The target is the bacterial endoribonuclease YbeY, an enzyme involved in ribosomal RNA maturation.

Target sequence: MVAVNNLSGLTVDKALIKKIAEVVLKSEKKISQDISIVLVDANKMKDLNQRYRRKNRLTDVLTFPELDIVVCPQAVKNNAKAAKATFKAELARVVIHGILHFLDYDHEAGEKEAEKMRAKEDRYFRNIVFNNK

The starting design, a helical minibinder of 81 residues: DHEDLRSWAKIMARKIAELAGLDPETIAELEALDFDPSSPDFARSIEILKKFFEKYPEKLRPVQGKIELLLAALERAAAEQ

Co-folded model of the target and the binder:
């Protein structure tokens, strides 16, 4: 089960996030996984990033067994602007990335599979955001 | 909505207890709490959860991030009632 909670103070489409995560989990044959996705504000994300990665800066997503998946919508907006992408498209990319890395982190850290991971991310992104409109 | 929060809170509480390595009886006590914001017992359930998390400070240290997020969500929902 994928559960989404928005503590960020920004309006975000939680149903879209849940749907994207469920599509990825189903395709990866991990549909029985219970996963939390929490949206947090920039201050909370900086705090978590310092505590978990020891980096005193904002990031868009954190994935750890101790957190599951935490997303900062403000950081996603900033990154979307920098990439000249829509917020919706960048959010989808972040959710796909977060799910795939959580599954890899939960079962096995396969850094040699980085190219395959990126190819999976790109495939999901194309199929979910651009092909299913 | 209340169903989404209830479902999410149960997942979070169970994962916190499992990651902390708490015994099955303790996990079952935690899973018995009702996180329905419309329940008259909601505030009591939050208070029981807080006291529960105070019992195991060393075991719960690695999962403080989950605890903070869980409590923040529940307390926000309680304040909205």
């Amino acid at each position: 089960m994928v559960a989404v909670n928005n503590l960020s103070g920004l309006t975000v489409d939680k149903a879209l996030i849940k749907k994207i995560a469920e599509v990825v989990l189903k395709s990866e044959k991990k549909i029985s996984q219970d996963i939390s996705i929490v949206l947090v504000d920039a201050n909370k994300m900086k705090d978590l990033n310092q505590r978990y990665r020891r980096k005193n800066r904002l990031t868009d997503v954190l994935t750890f067994p101790e957190l599951d998946i935490v997303v900062c919508p403000q950081a996603v907006k900033n990154n979307a602007k920098a990439a000249k992408a829509t917020f919706k498209a960048e959010l989808a990319r972040v959710v796909i990335h977060g799910i795939l890395h959580f599954l890899d982190y939960d079962h096995e850290a396969g850094e040699k599979e980085a190219e395959k991971m990126r190819a999976k991310e790109d495939r999901y992104f194309r199929n979910i955001v651009f092909n299913n409109k | 909505d209340h169903e989404d929060l209830r479902s999410w809170a149960k997942i979070m509480a169970r994962k916190i207890a499992e990651l902390a390595g708490l015994d099955p009886e303790t996990i079952a006590e935690l899973e018995a709490l009702d996180f329905d914001p419309s329940s008259p017992d909601f505030a009591r359930s939050i208070e029981i959860l807080k006291k529960f998390f105070e019992k195991y400070p060393e075991k719960l240290r690695p999962v403080q991030g989950k605890i903070e997020l869980l409590l923040a969500a529940l307390e926000r929902a309680a304040a909205e009632q």

The site spans the target's strand residues Met1, Asp34, Ser36, Val38, Phe64, Leu67 and Asp68, loops bearing Leu7 and Glu66, and a helix bearing Lys44, Leu48, Arg51 and Tyr52. The binder meets it mainly with helices 1 and 5. All structures and binding effects here are predicted, not measured.

Round 1 changes the binder's Leu69 to Gln and Ala72 to Leu, in helix 5. By the model's reckoning, this is a far weaker binder than the starting design. No reliable pose emerges. Leu69 rests on the target's Val38, and a polar amide probably suits that hydrophobic spot poorly. Both changes are dropped.

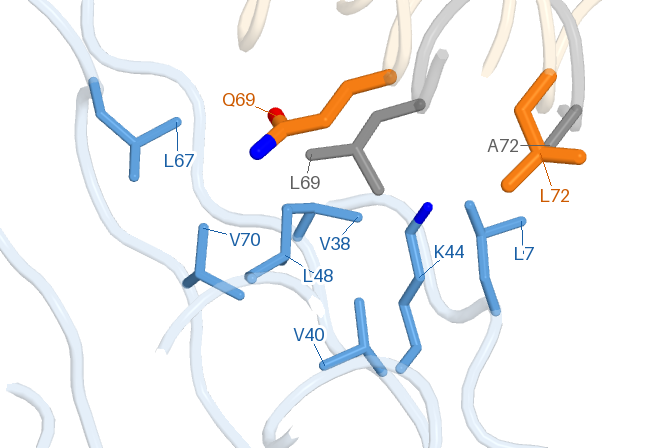
Leu69 to Gln and Ala72 to Leu near the target's Val38 and Leu7, with old side chains gray, new ones orange and target residues blue. Only one of the repeated predictions is pictured each time, with dashes for its possible hydrogen bonds; a bond that most other predictions lack is treated as absent in the text.

Round 2 changes Arg14 to Glu, Leu19 to Phe, Gln64 to Leu and Lys66 to His. Predicted affinity roughly matches the starting design, which stays. Position 14 loses its salt bridge to the target's Asp34, while Phe19 reaches the target's Leu67. His66 trades a salt bridge with the target's Asp68 for a hydrogen bond and lies against its Tyr52, Phe64 and Leu67. Gains and losses may cancel.

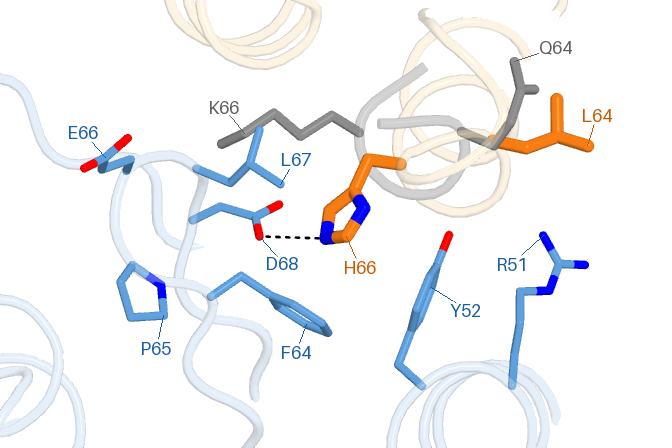
Lys66 to His and Gln64 to Leu beside the target's Tyr52, Phe64 and Asp68.

Round 3 changes Leu5 to Lys, Leu69 to Asp, Ala72 to Phe and Arg76 to His. Carrying these, the modelled complex appears far less stable than the starting one. It has no dependable pose. Burying a charge against the target's Val38 is a likely cost, though Asp69 is not tested alone.

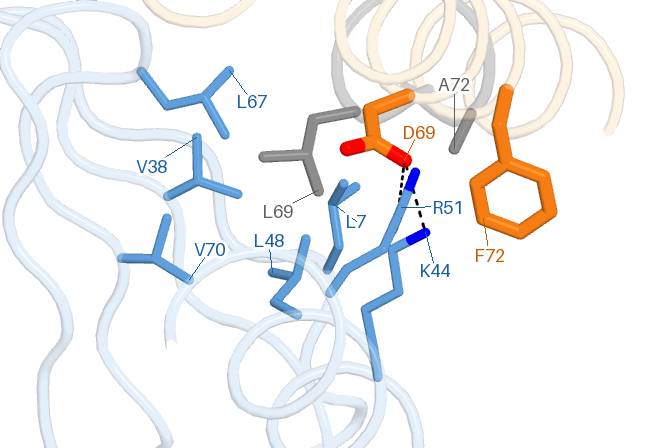
Leu69 to Asp and Ala72 to Phe near the target's Val38 and Leu7.

Round 4 alters the binder by Lys66 to His and Ala72 to Glu. Its predicted grip tightens, making this the best design so far. His66 again sets its ring against the target's Tyr52, Phe64 and Leu67 while hydrogen bonding to Asp68, which suits a hydrophobic patch with an acidic edge. Glu72 forms a salt bridge with the target's Lys44, where alanine only grazed Leu7. Either change could be responsible, and both carry forward.

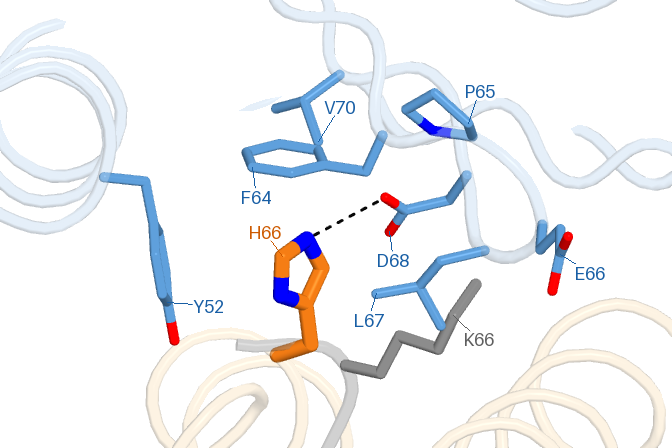
Lys66 to His among the target's Tyr52, Phe64, Leu67 and Asp68.

Round 5 changes Ser7 to Gln, Leu19 to Phe, Glu72 to Ala and Ala73 to Glu. When these are modelled, the complex is destabilized, so round 4 stands. Gln7 gains contact with the target's Met1, but the bridge to its Lys44 goes, as do backbone hydrogen bonds to its Tyr52. Glu73 also puts a charge against the target's hydrophobic Leu7, which may add to the cost.

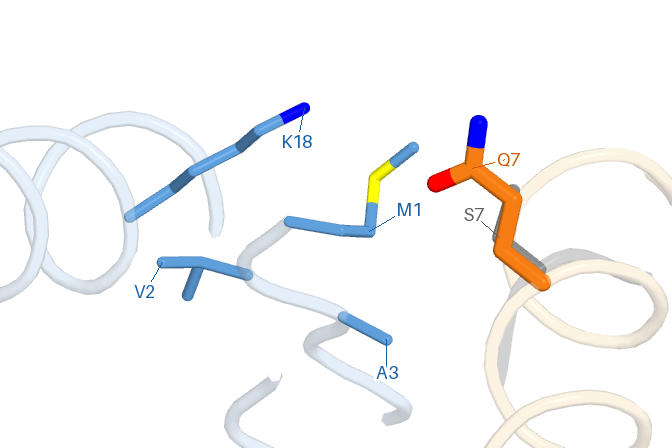
Ser7 to Gln beside the target's Met1 and Ala3.

Round 6 changes Ser7 to Asn, Lys15 to His and Leu19 to Lys in helix 1, and Ile67 to Val in helix 5. The model rates this a stronger binder than round 4, and all four carry forward. Asn7 settles against the target's Met1. His15 still lies on the target's Asp34 and Leu67, but its hydrogen bond moves from the backbone of the former to that of the latter. Lys19 gives up contact with the same leucine for a salt bridge to the target's Glu66, plausibly a better match for this acidic loop. Val67 makes no lasting contact.

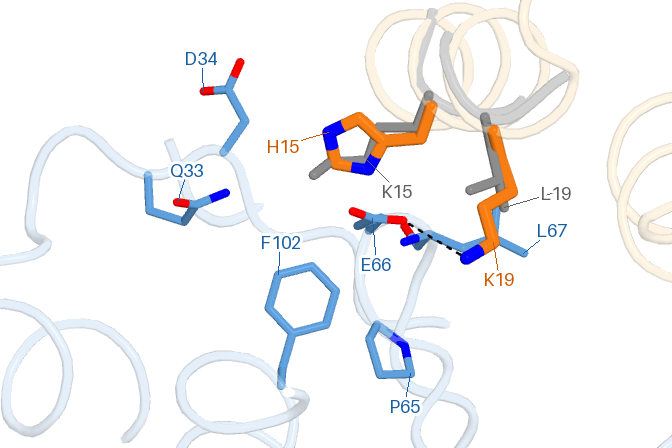
Lys15 to His and Leu19 to Lys near the target's Asp34, Glu66 and Leu67.

Round 7 changes Asp4 to Glu, Met12 to Leu, Leu69 to Ile and Ala73 to Gly. Predicted affinity rises over round 6, and this becomes the best design so far. Glu4 exchanges salt bridges with the target's Lys14 and Lys18 for a hydrogen bond to its Val4 backbone. Leu12 keeps contact with the target's Asp68, and Gly73 scarcely reaches its Leu7. Ile69 stays on the target's Val38 and picks up Leu48, leaving Leu7, Val40 and Lys44. Glu72 loses its salt bridge too, so the gain may reflect better fit more than charge pairing.

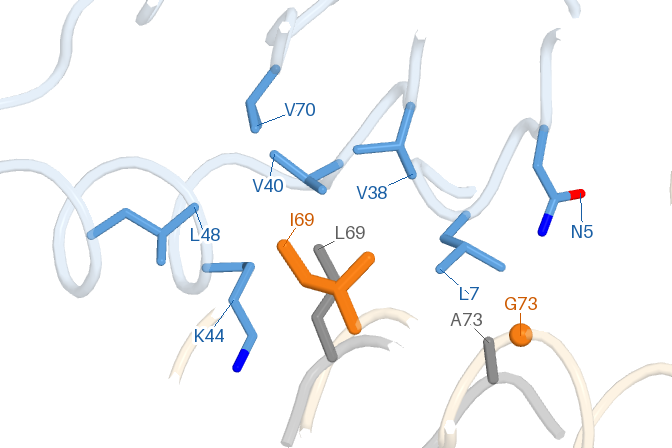
Leu69 to Ile and Ala73 to Gly near the target's Val38, Leu48 and Leu7.

Round 8 changes Ile11 to Tyr, Leu12 to Tyr, Gly65 to Ala and Glu72 to Gln. With these, the predicted complex looks much less stable, and round 7 stays. The tyrosines add hydrogen bonds to the target's Leu67 backbone and Asp68. However, Ala65 loses glycine's backbone bond to the target's Tyr52, and the binder's Glu4 and Asn7 lose their contacts. Added bulk may keep the helices from seating closely.

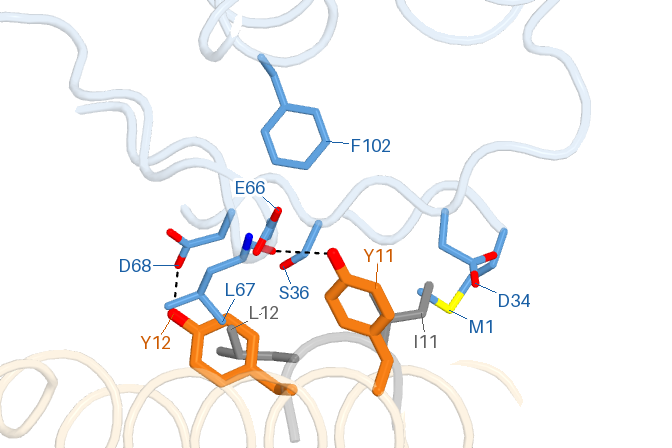
Ile11 to Tyr and Leu12 to Tyr over the target's Asp34, Ser36 and Asp68.

Round 9 alters helix 1 by His15 to Met and Ile16 to Glu. The computed grip loosens sharply. No trustworthy pose remains. Methionine cannot replace histidine's hydrogen bond to the target's Leu67 backbone, and Glu16 brings negative charge toward an acidic region. Either could contribute.

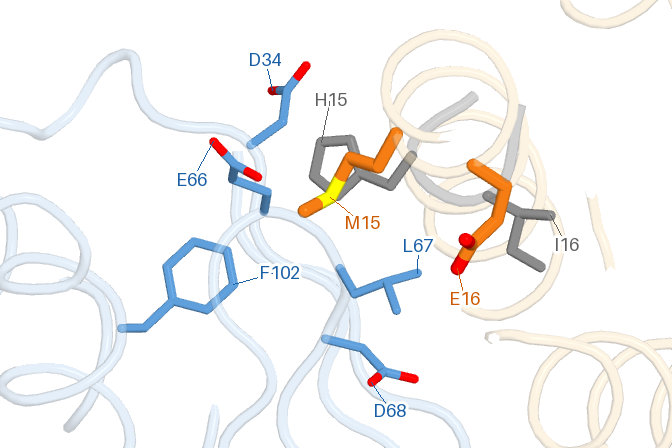
His15 to Met and Ile16 to Glu, laid onto the earlier pose near the target's Asp34, Glu66 and Leu67.

Round 10 changes His66 to Ile and Leu71 to Phe. In the model, stability is about unaffected, and round 7 stays. Ile66 still covers the target's Phe64 and Leu67 but cannot hydrogen bond to its Asp68, suggesting that packing can make up for that bond. Neither residue at position 71 holds a contact.

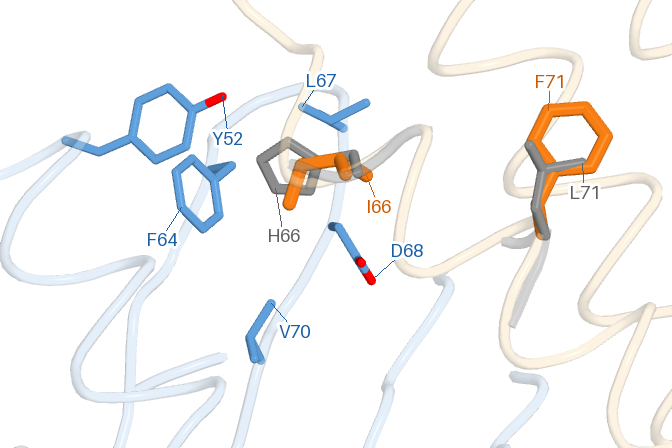
His66 to Ile and Leu71 to Phe, with the target's Phe64, Leu67 and Asp68.

Round 11 changes Glu4 to Lys, Lys19 to Ala, Pro62 to Ser and Glu72 to Arg. The model makes this a far weaker binder than the best design so far. It docks differently, with Arg72 pairing with the target's Asp34, and the former links to the target's Val4, Glu66 and Tyr52 from the changed residues disappear. The altered charge pattern may favor this other orientation.

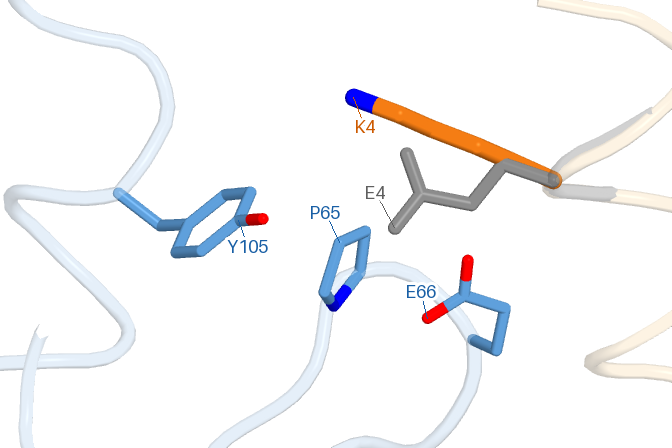
Glu4 to Lys, with the old binder laid onto the new pose, near the target's Pro65 and Glu66.

Round 12 changes Glu4 to Met, Gln64 to Ile, Ile69 to Thr and Arg76 to Met. Predicted affinity falls steeply. The model finds no convincing pose. The methionines cannot make side-chain hydrogen bonds like those to the backbone of the target's Val4 and Leu7, and Thr69 offers less hydrophobic surface to its Val38 and Leu48.

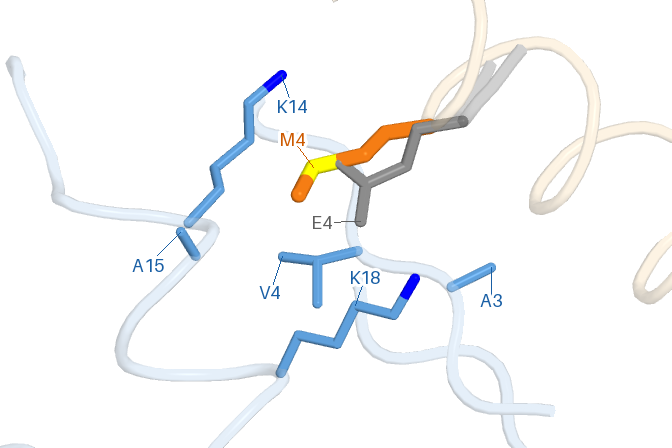
Glu4 to Met near the target's Val4, Lys14 and Lys18.

Round 13 changes Ile11 to Met, Arg14 to Val, Val63 to Ile and Gln64 to Arg. Carrying them, the modelled complex appears far less stable. Its pose is uncertain. Ile11 had fitted against the target's Met1, Asp34, Ile35 and Ser36, and Val14 cannot pair with that aspartate. Round 2 lost the same bridge without a net cost, so it is unlikely to be the whole explanation.

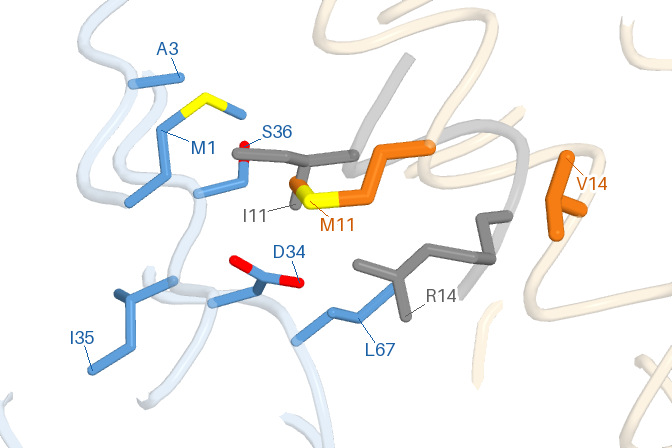
Ile11 to Met and Arg14 to Val near the target's Met1, Asp34 and Ser36.

Round 14 alters the binder by Arg61 to Tyr, Gln64 to Val, Glu68 to Trp and Arg76 to Tyr. Its predicted hold is greatly loosened. No pose is well supported. Trp68 puts a large neutral ring where glutamate paired with the target's Lys44 and Arg51, a plausible cause, though Arg76's contacts with the target's Leu7 are also at stake.

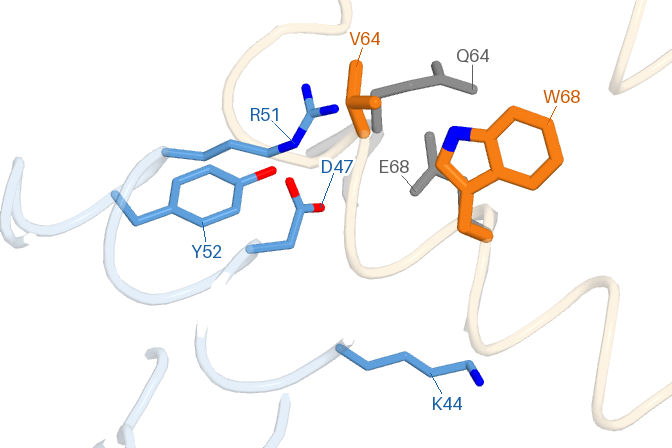
Glu68 to Trp and Gln64 to Val beside the target's Lys44, Arg51 and Tyr52.

Round 15 changes Glu4 to Gln, Pro62 to Ala, His66 to Glu and Glu72 to Ile. Once these are modelled, the complex is strongly destabilized. Gln4 and Ala62 preserve the hydrogen bonds at their positions. The binder's Glu66 bonds to the target's Tyr52, but leaves its Phe64 and Leu67 and sits near its Asp68. That repulsion and lost packing are the likeliest costs.

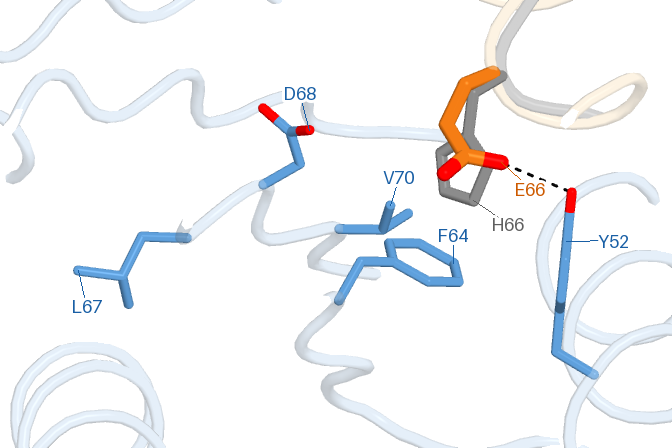
His66 to Glu near the target's Tyr52, Phe64 and Asp68.

Round 16 changes Trp8 to Tyr and Leu12 to Tyr. By the model's estimate, it binds about as well as round 7, and is not kept. Tyr8 covers the target's Ala3, Asn5, Ser36 and Val38 as tryptophan did, without the hydrogen bond to Ser36. Tyr12 adds one to the target's Asp68, which suggests that it was not by itself the trouble in round 8.

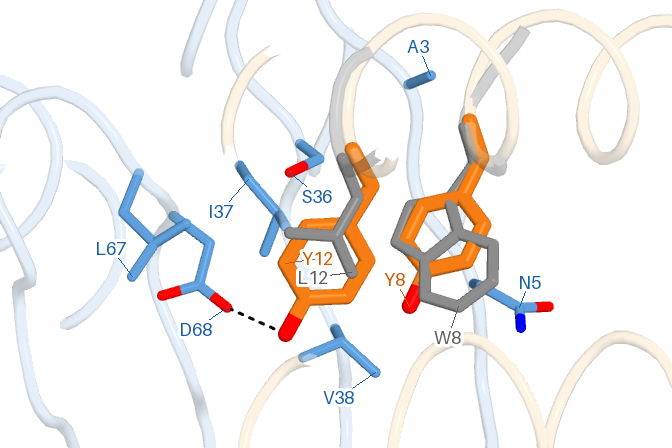
Trp8 to Tyr and Leu12 to Tyr over the target's Ser36, Val38 and Asp68.

The best design overall is that of round 7, which includes the changes from rounds 4 and 6. It has a confidently modelled interface and is predicted to bind far better than the start.

Final sequence: DHEELRNWAKILARHIAEKAGLDPETIAELEALDFDPSSPDFARSIEILKKFFEKYPEKLRPVQGHVEILLEGLERAAAEQ

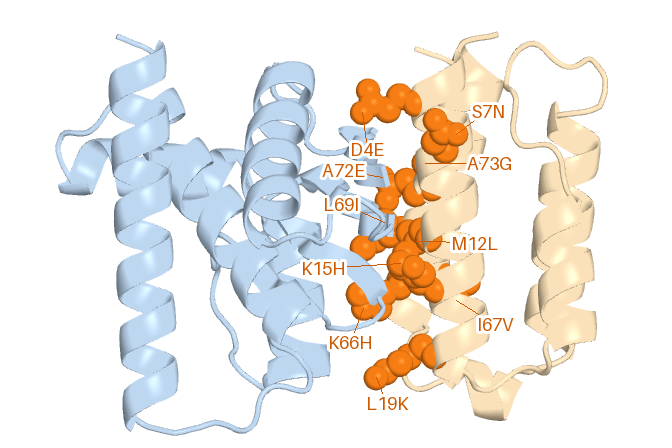
The final complex, with the target pale blue, the binder pale orange and side chains that differ from the start as orange spheres.

Since changes always came in groups, the preferences of single positions are inferred. In helix 1, the predictions favor an aromatic ring at 8 over the target's strands, isoleucine at 11, histidine at 15 bonding to the target's Leu67 backbone, and positive residues at 14 and 19 facing its Asp34 and Glu66.

In helix 5, they favor a branched hydrophobic residue at 69 on the target's Val38 and Leu48, histidine or isoleucine at 66 against its Phe64 and Leu67, and glutamate at 68 between its Lys44 and Arg51. Gly65 and its neighbors hold the target's Tyr52 through their backbone, while Glu4 and Arg76 bond to the target's backbone at the edges of the site. The predictions argue against polar residues at 69, an acid at 66, added bulk at 11 and 65 together, and reversing the charges at 4 and 72 together.